User: The target is a DUF86 domain-containing protein from an Acidobacteriota bacterium.

Target sequence: MMVDTRIFAKRLGALEDYLQRLRSLGEASEADYLADPTIHDLAARYLHLAMEATIDIANHWISDARLRTPDTYRDSFTSLEEAGELEPDLARRLREWAGFRNVLVHDYLTIDHEIAYRAIRDDLDVLDAFRLWALGKLDPDEA

Starting minibinder: MTEEEREILRLFRKFLREDYERLKAAGESEEILEAFERMMEDTDRKLREGVPKVKNFEHLRRFLESQ

Folding the sequences together gives this model.
């Protein structure tokens, strides 16, 4: 890896922070989460930020490794899969997350907070697995 | 609201400000920054006017402790 790793590492640190905050916010019962706009609005913002960081990291690596340029954010994970970078099951689940990201960005006034809560409780492992893959790309000794 | 609940809101307000400044320095979108501004304003209103009870007090306390 010969490109400026500082930006890549900073995005990884941000993703880690957002995931930690989401896990903590998701410790509420579903009823308490849904009843309090303070909690579900904050969680919606960190979900948005976590997906943006994930997509930014993916596209940074695609550019640096000169992989096939994706047409969409969903296609970014397909490009990584085609290159042998991501296991098929992980790539499939990340494409599903990219679909959810579009709702968070374009339809935030109509976000289904029940679906967001379930994603926080059940599916953050996908983003964490991606983070660990990306962490493996960071090699400060490579010049 | 109790004094303990009031203190948790003060801590939450401080968390929101610190995170807002971090996000602003990172160049995050105006939509994200405005959302944090609204959350800070709502928290300030609760502190100024008082509320009968802080919803999700235990959860909010645990969240802030993990930060």
């Amino acid at each position: 890896m010969m490109v400026d790793t500082r930006i890549f590492a900073k995005r990884l640190g941000a993703l880690e922070d957002y995931l930690q905050r989401l896990r903590s916010l998701g410790e509420a019962s579903e009823a308490d989460y849904l009843a309090d706009p303070t909690i579900h609005d904050l969680a919606a913002r960190y979900l948005h930020l976590a997906m943006e960081a994930t997509i930014d990291i993916a596209n940074h690596w695609i550019s640096d490794a000169r992989l096939r340029t994706p047409d969409t954010y969903r296609d970014s994970f397909t490009s990584l899969e085609e290159a042998g970078e991501l296991e098929p099951d992980l790539a499939r689940r990340l494409r599903e997350w990219a679909g959810f990201r579009n709702v968070l960005v374009h339809d935030y006034l109509t976000i289904d907070h029940e679906i967001a809560y379930r994603a926080i409780r059940d599916d953050l492992d996908v983003l964490d697995a991606f983070r660990l893959w990306a962490l493996g790309k960071l090699d400060p000794d490579e010049a | 609201m109790t004094e303990e609940e009031r203190e948790i809101l003060r801590l939450f307000r401080k968390f929101l400000r610190e995170d807002y400044e971090r996000l602003k320095a990172a160049g995050e979108s105006e939509e994200i920054l405005e959302a944090f501004e609204r959350m800070m304003e709502d928290t300030d209103r609760k502190l100024r006017e008082g509320v009968p009870k802080v919803k999700n007090f235990e959860h909010l306390r645990r969240f802030l402790e993990s930060q």

Model: All structures and binding outcomes here are predictions, with no experimental measurements behind them.

User: Binder loop residue Val51 has no steady target contact. Tell me whether Val51 to Lys leaves binding better or worse.

Model: Better, as predicted. Lys51 makes no steady contact either, so the contacts leave the gain unexplained, though binder Gln67 now rests against target Arg21. This becomes the reference, the best design so far, against which a trial is built and judged.

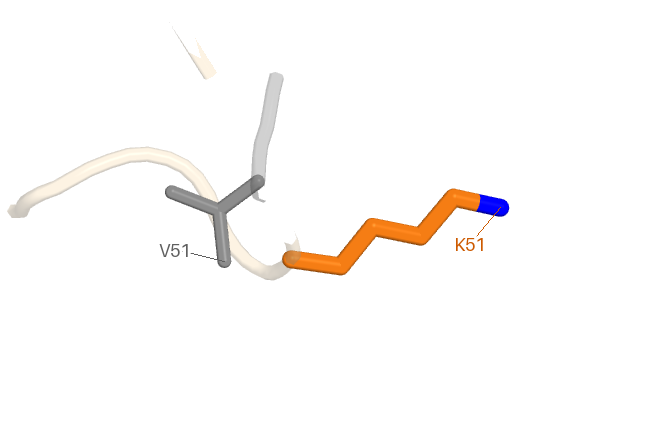
Val51 to Lys, with the old side chain gray and the new orange; target residues, blue in close-ups, are too distant to appear. Here and below, any dashes link polar atoms that lie close in one sampled model; the discussion ignores those that don't recur across predictions.

User: Binder Phe12 touches target Thr38 and Leu42; His59 meets target Ala28 and hydrogen-bonds to Asp32. What would you expect from Phe12 to Tyr with His59 to Phe?

Model: Weaker binding is predicted. Tyr12 loses target Leu42, while Phe59 gains neighbours including target Leu25 and Ile39 but gives up the hydrogen bond. Either loss could matter.

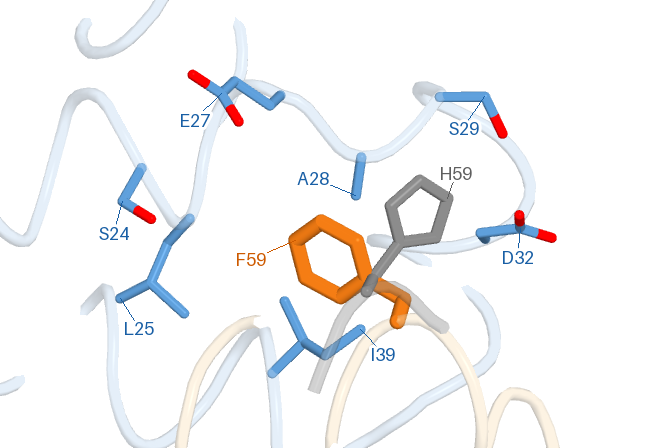
His59 to Phe among target Leu25, Ala28, Asp32 and Ile39.

User: Binder Leu16, in helix 1, grazes target Leu42. Give me a call on Leu16 to Phe plus His59 to Met, beside target Ala28 and Asp32: keep, cut or indifferent?

Model: Cut; predicted binding worsens greatly. No reliable bound arrangement emerges, so crowding at position 16 or a lost histidine hydrogen bond is only a guess.

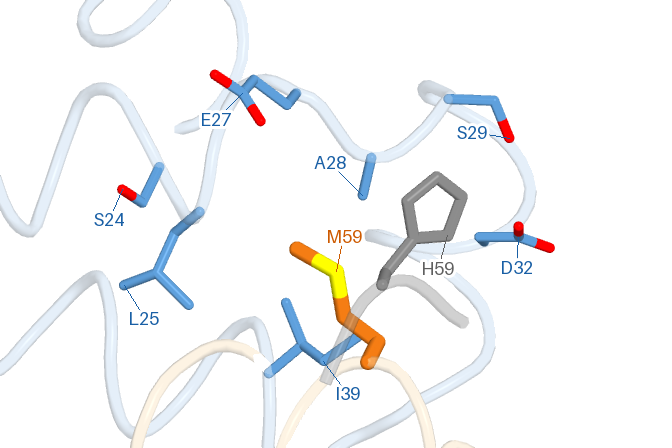
His59 to Met near target Ala28 and Asp32.

User: Binder Phe36 lies against target Leu42, Arg45 and Tyr46; Asn56 hydrogen-bonds to target Asp32 and Asp36. Is Phe36 to Val with Asn56 to Gly better or worse?

Model: Far worse in the prediction, with the binder's placement uncertain. Valine may leave a cavity, and glycine may loosen the loop.

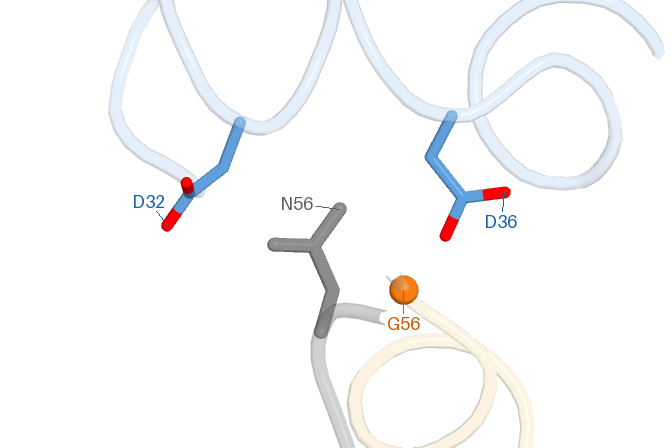
Asn56 to Gly beside target Asp32 and Asp36.

User: Binder Leu23 touches target Leu49, and terminal Gln67 hydrogen-bonds to target Arg21. What should Leu23 to Ile with Gln67 to Glu do?

Model: It is expected to weaken binding sharply. Ile23 still touches target Leu49, but Glu67 only brushes target Arg21 despite their opposite charges. The lost hydrogen bond may contribute.

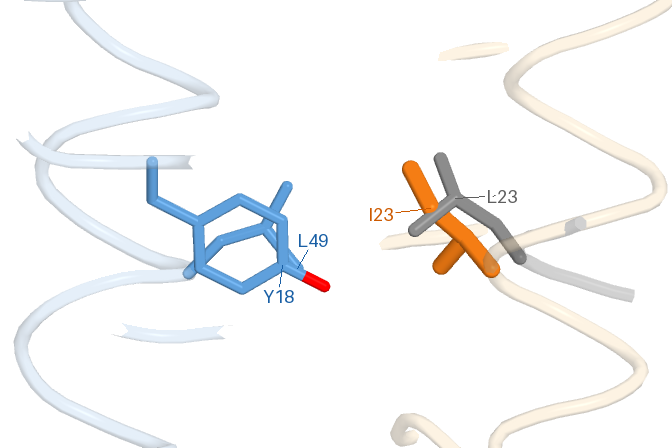
Leu23 to Ile near target Tyr18 and Leu49.

User: Binder Phe63, in helix 3, nestles among target Arg21, Ser24, Leu25 and Leu42. Phe63 to Tyr: keep, cut or indifferent?

Model: Cut; computed binding is far worse, and no convincing complex forms. Only a hydroxyl is added, suggesting this site lacks room or a hydrogen-bond partner for it.

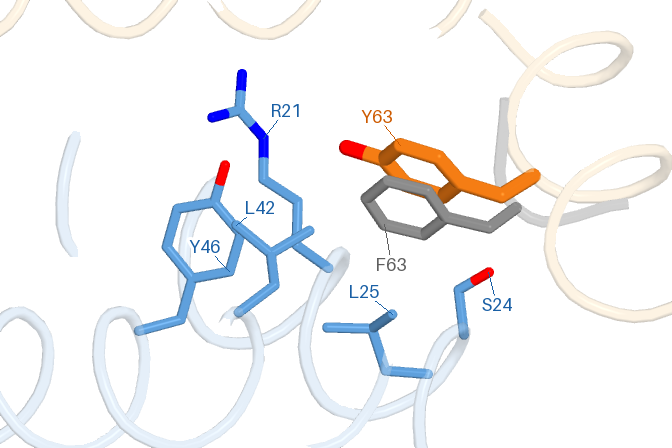
Phe63 to Tyr, overlaid on the reference, among target Arg21, Ser24, Leu25 and Leu42.

User: In binder helix 2, Met39 touches target Asp41 and Leu42, sharing the leucine with binder Phe36. Does Phe36 to Tyr with Met39 to Glu help or hurt?

Model: It hurts predicted binding badly, leaving no dependable pose. Glutamate may repel target Asp41, or the tyrosine hydroxyl may be costly to bury.

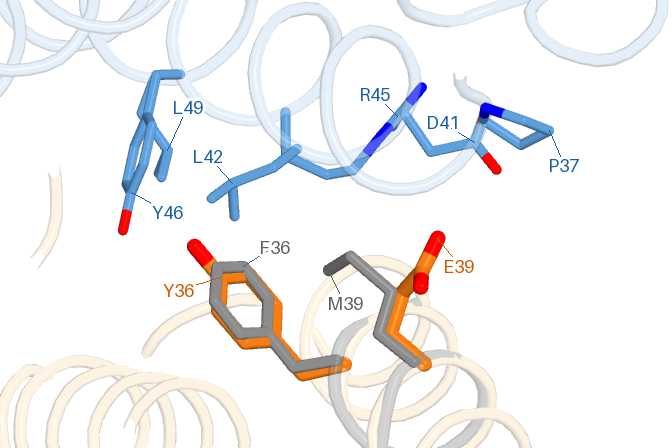
Phe36 to Tyr and Met39 to Glu, overlaid on the reference, near target Asp41, Leu42 and Arg45.

User: What would you expect from Phe36 to Leu with Asn56 to Arg, at the positions facing target Leu42 and Asp36 respectively?

Model: Much weaker binding is predicted, with no settled placement. Arginine looks suited to the target's aspartates but may be too long, and leucine may not replace the ring's broad surface.

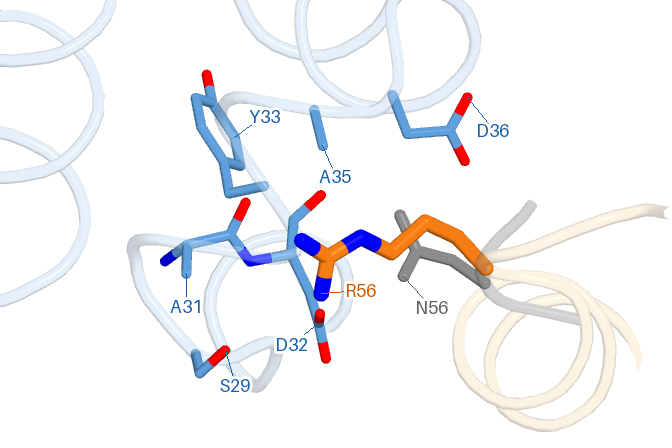
Asn56 to Arg, overlaid on the reference, near target Asp32 and Asp36.

User: Binder Phe15 and Phe63 both lean on target Arg21. Your call on Phe15 to Ile with Phe63 to Trp?

Model: Cut; modelled binding drops steeply, and the interface is unresolved. Tryptophan may overfill its site, though losing the ring at position 15 could also contribute.

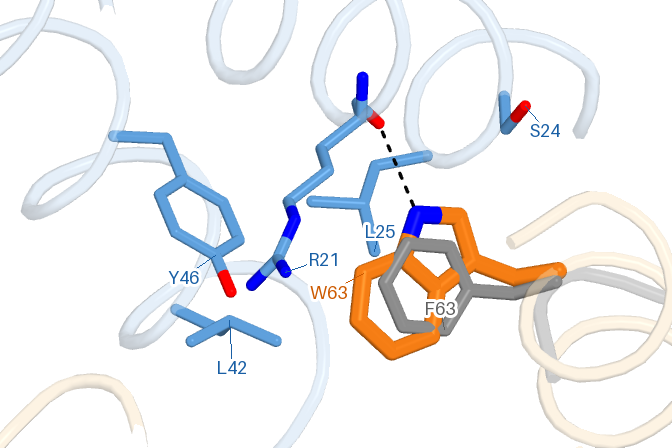
Phe63 to Trp among target Arg21, Leu25 and Leu42.

User: In binder helix 2, Glu31 grazes target Val105, and Ile32 touches target His48 and Leu49. Is Glu31 to Gln with Ile32 to Met better or worse?

Model: Better by prediction, and both changes enter the reference. Gln31 has no steady contact, while Met32 keeps isoleucine's partners and adds target Arg45. Its longer, flexible chain may fit better, though removing the neighbouring charge may also help.

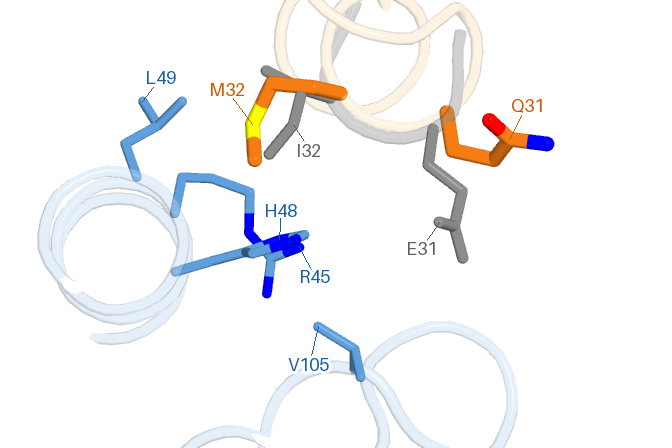
Ile32 to Met and Glu31 to Gln with target Arg45, His48, Leu49 and Val105.

User: Binder Asp19, in helix 1, forms a salt bridge with target Arg21 and a hydrogen bond to Tyr46; Ser66 skims target Ser24. What should Asp19 to Leu with Ser66 to Asp do?

Model: Probably weaken binding greatly; no credible complex is predicted. Leucine can make neither of Asp19's polar bonds, a plausible cause, although Asp66 may share the blame.

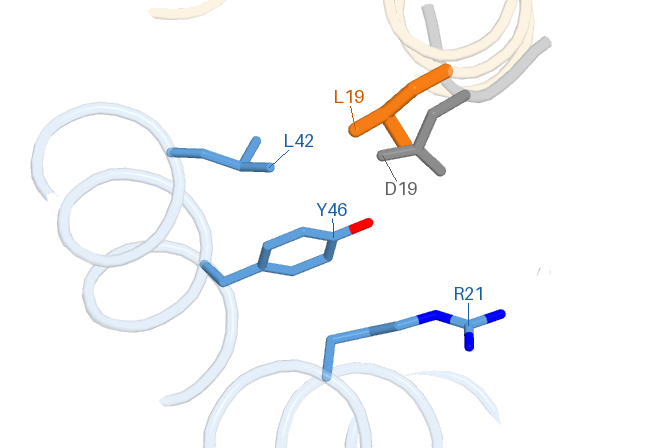
Asp19 to Leu near target Arg21, Leu42 and Tyr46.

User: Take Phe12 to Tyr alone, where binder helix 1 meets target Thr38 and Leu42. Keep, cut or indifferent?

Model: Cut; predicted binding worsens. Tyr12 again loses target Leu42, and binder Phe36 loses target Tyr46. The hydroxyl alone seems enough to disturb this hydrophobic packing.

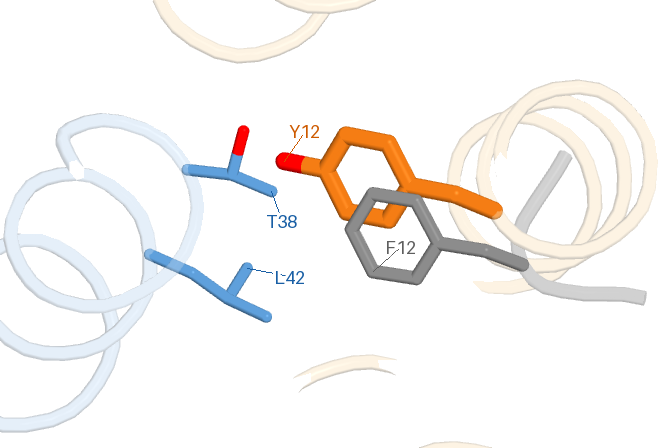
Phe12 to Tyr beside target Thr38 and Leu42.

User: Binder Phe15 now touches target Arg21 and Tyr46, and Gln67 hydrogen-bonds to that arginine. Is Phe15 to Pro with Gln67 to Glu better or worse?

Model: Far worse as computed, without a trustworthy pose. Proline probably distorts helix 1, but Glu67 also appears in an earlier large loss.

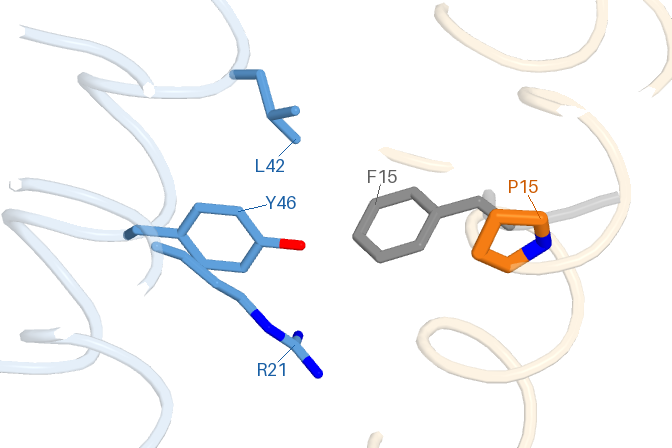
Phe15 to Pro, overlaid on the reference, near target Arg21, Leu42 and Tyr46.

User: Binder Asp19 bonds to target Arg21 and Tyr46, and binder Lys46 hydrogen-bonds to target Thr38. What would you expect from Asp19 to Glu with Lys46 to Gln?

Model: Stronger binding is predicted, and both changes join the reference. Glu19 keeps both polar bonds and also packs against their partners, while Gln46 has no steady contact. Binder Glu28 gains a salt bridge to target Arg11 and a hydrogen bond to target Tyr18. Glu19's extra reach may seat the binder better, but neither change is tested alone.

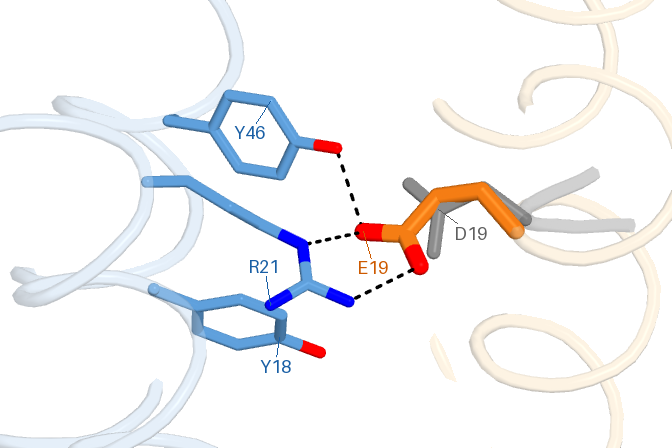
Asp19 to Glu with target Tyr18, Arg21 and Tyr46.

User: Binder Glu19 holds target Arg21 and Tyr46, while Ala26 grazes target Arg11 and Tyr18. Your call on Glu19 to Tyr with Ala26 to Phe?

Model: Cut; modelled binding is much worse. Tyr19 hydrogen-bonds to target Asp17, and Phe26 reaches target Lys10 and Ala14. These additions apparently cannot offset losses that include the salt bridge to target Arg21.

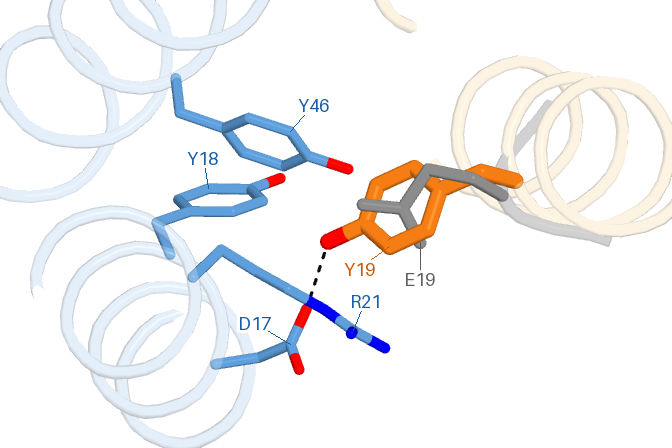
Glu19 to Tyr among target Asp17, Tyr18, Arg21 and Tyr46.

User: Binder Phe36 and Phe63 share target Leu42 and lie against target Arg45 and Arg21 respectively. Is Phe36 to Arg with Phe63 to Lys better or worse?

Model: Far worse by prediction, with no clear bound arrangement. Replacing both rings probably sacrifices hydrophobic packing and puts positive charges beside the target's arginines.

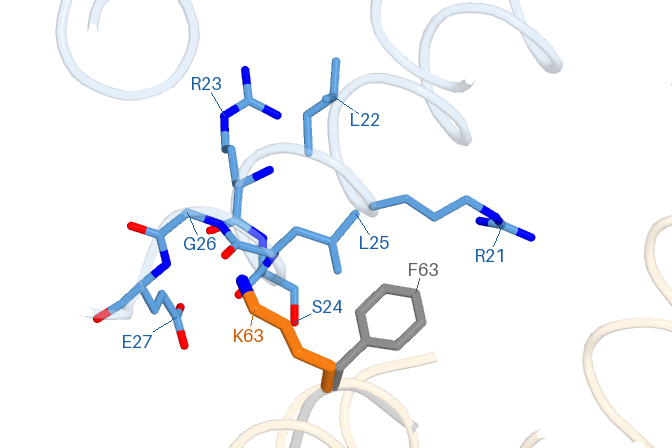
Phe63 to Lys, overlaid on the reference, near target Arg21, Ser24 and Leu25.

User: Binder loop residue Glu28 bonds to target Arg11 and Tyr18 and touches Leu49. What would you expect Glu28 to Leu to do?

Model: Probably nothing; predicted binding looks about equal, so the reference stays. Leu28 retains only target Leu49. The polar bonds may be worth little in water, or gains elsewhere, such as binder His59 meeting target Leu25, may compensate.

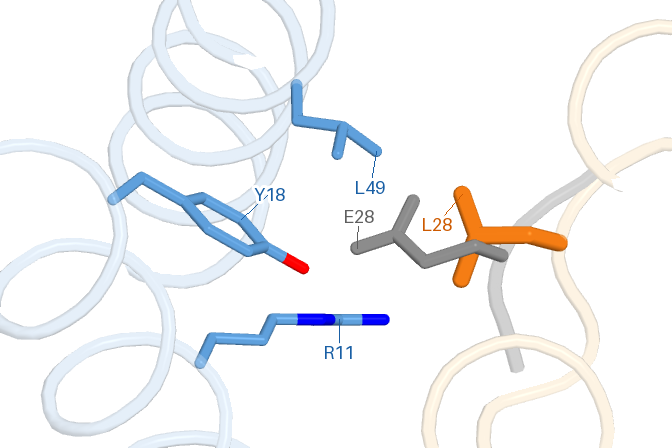
Glu28 to Leu with target Arg11, Tyr18 and Leu49.

User: Binder Leu23 now rests on target Tyr18 and Leu49, and binder Ser66 hydrogen-bonds to target Ser24. Leu23 to Ile with Ser66 to Ala: keep, cut or indifferent?

Model: Indifferent; computed binding is about flat, and the reference stands. Ile23 only skims leucine's partners, and Ala66 lacks the hydrogen bond, so neither interaction seems essential. This hints that Glu67 drives the earlier loss alongside Ile23, though the reference differs between those trials.

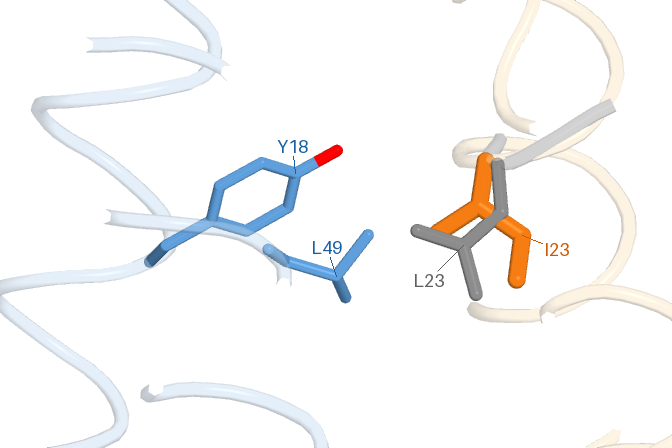
Leu23 to Ile beside target Tyr18 and Leu49.

User: Which design is best overall?

Model: The one carrying Asp19 to Glu, Glu31 to Gln, Ile32 to Met, Lys46 to Gln and Val51 to Lys. It is predicted to bind far better than the start, with a confidently modelled interface.

Final sequence: MTEEEREILRLFRKFLREEYERLKAAGESEQMLEAFERMMEDTDRQLREGKPKVKNFEHLRRFLESQ

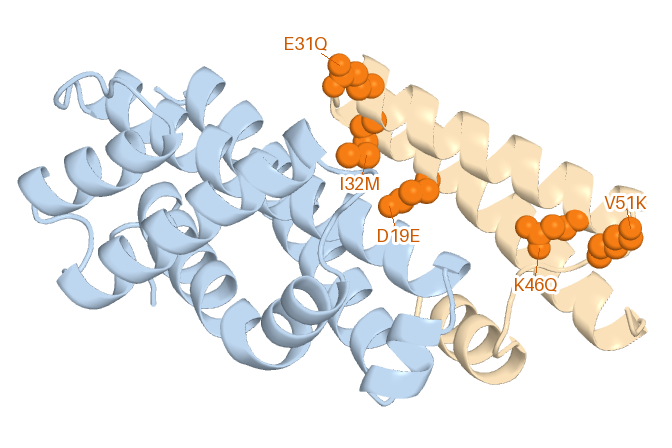
The final complex, with the target pale blue, the binder pale orange and side chains that differ from the start as orange spheres.

User: What does this target want from a binder?

Model: The predictions favor hydrophobic cover around target Leu42, supplied by binder Phe12, Phe36, Met39 and Phe63. Single changes support phenylalanine over tyrosine at 12 and 63; the evidence for 36 and 39 comes only from paired changes.

Beside that patch, they favor an acid at binder position 19 for target Arg21 and Tyr46, and a flexible nonpolar chain at 32 for target Arg45, His48 and Leu49. Binder Asn56 and His59, which hydrogen-bond to the target, look worth keeping, as do Phe15 and Gln67, though none is changed alone. Binder positions 28 and 66 seem more forgiving.

The predictions argue against adding hydroxyls, bulk or charge around target Leu42, removing the acid at binder position 19, and placing proline in helix 1 or glutamate at 67.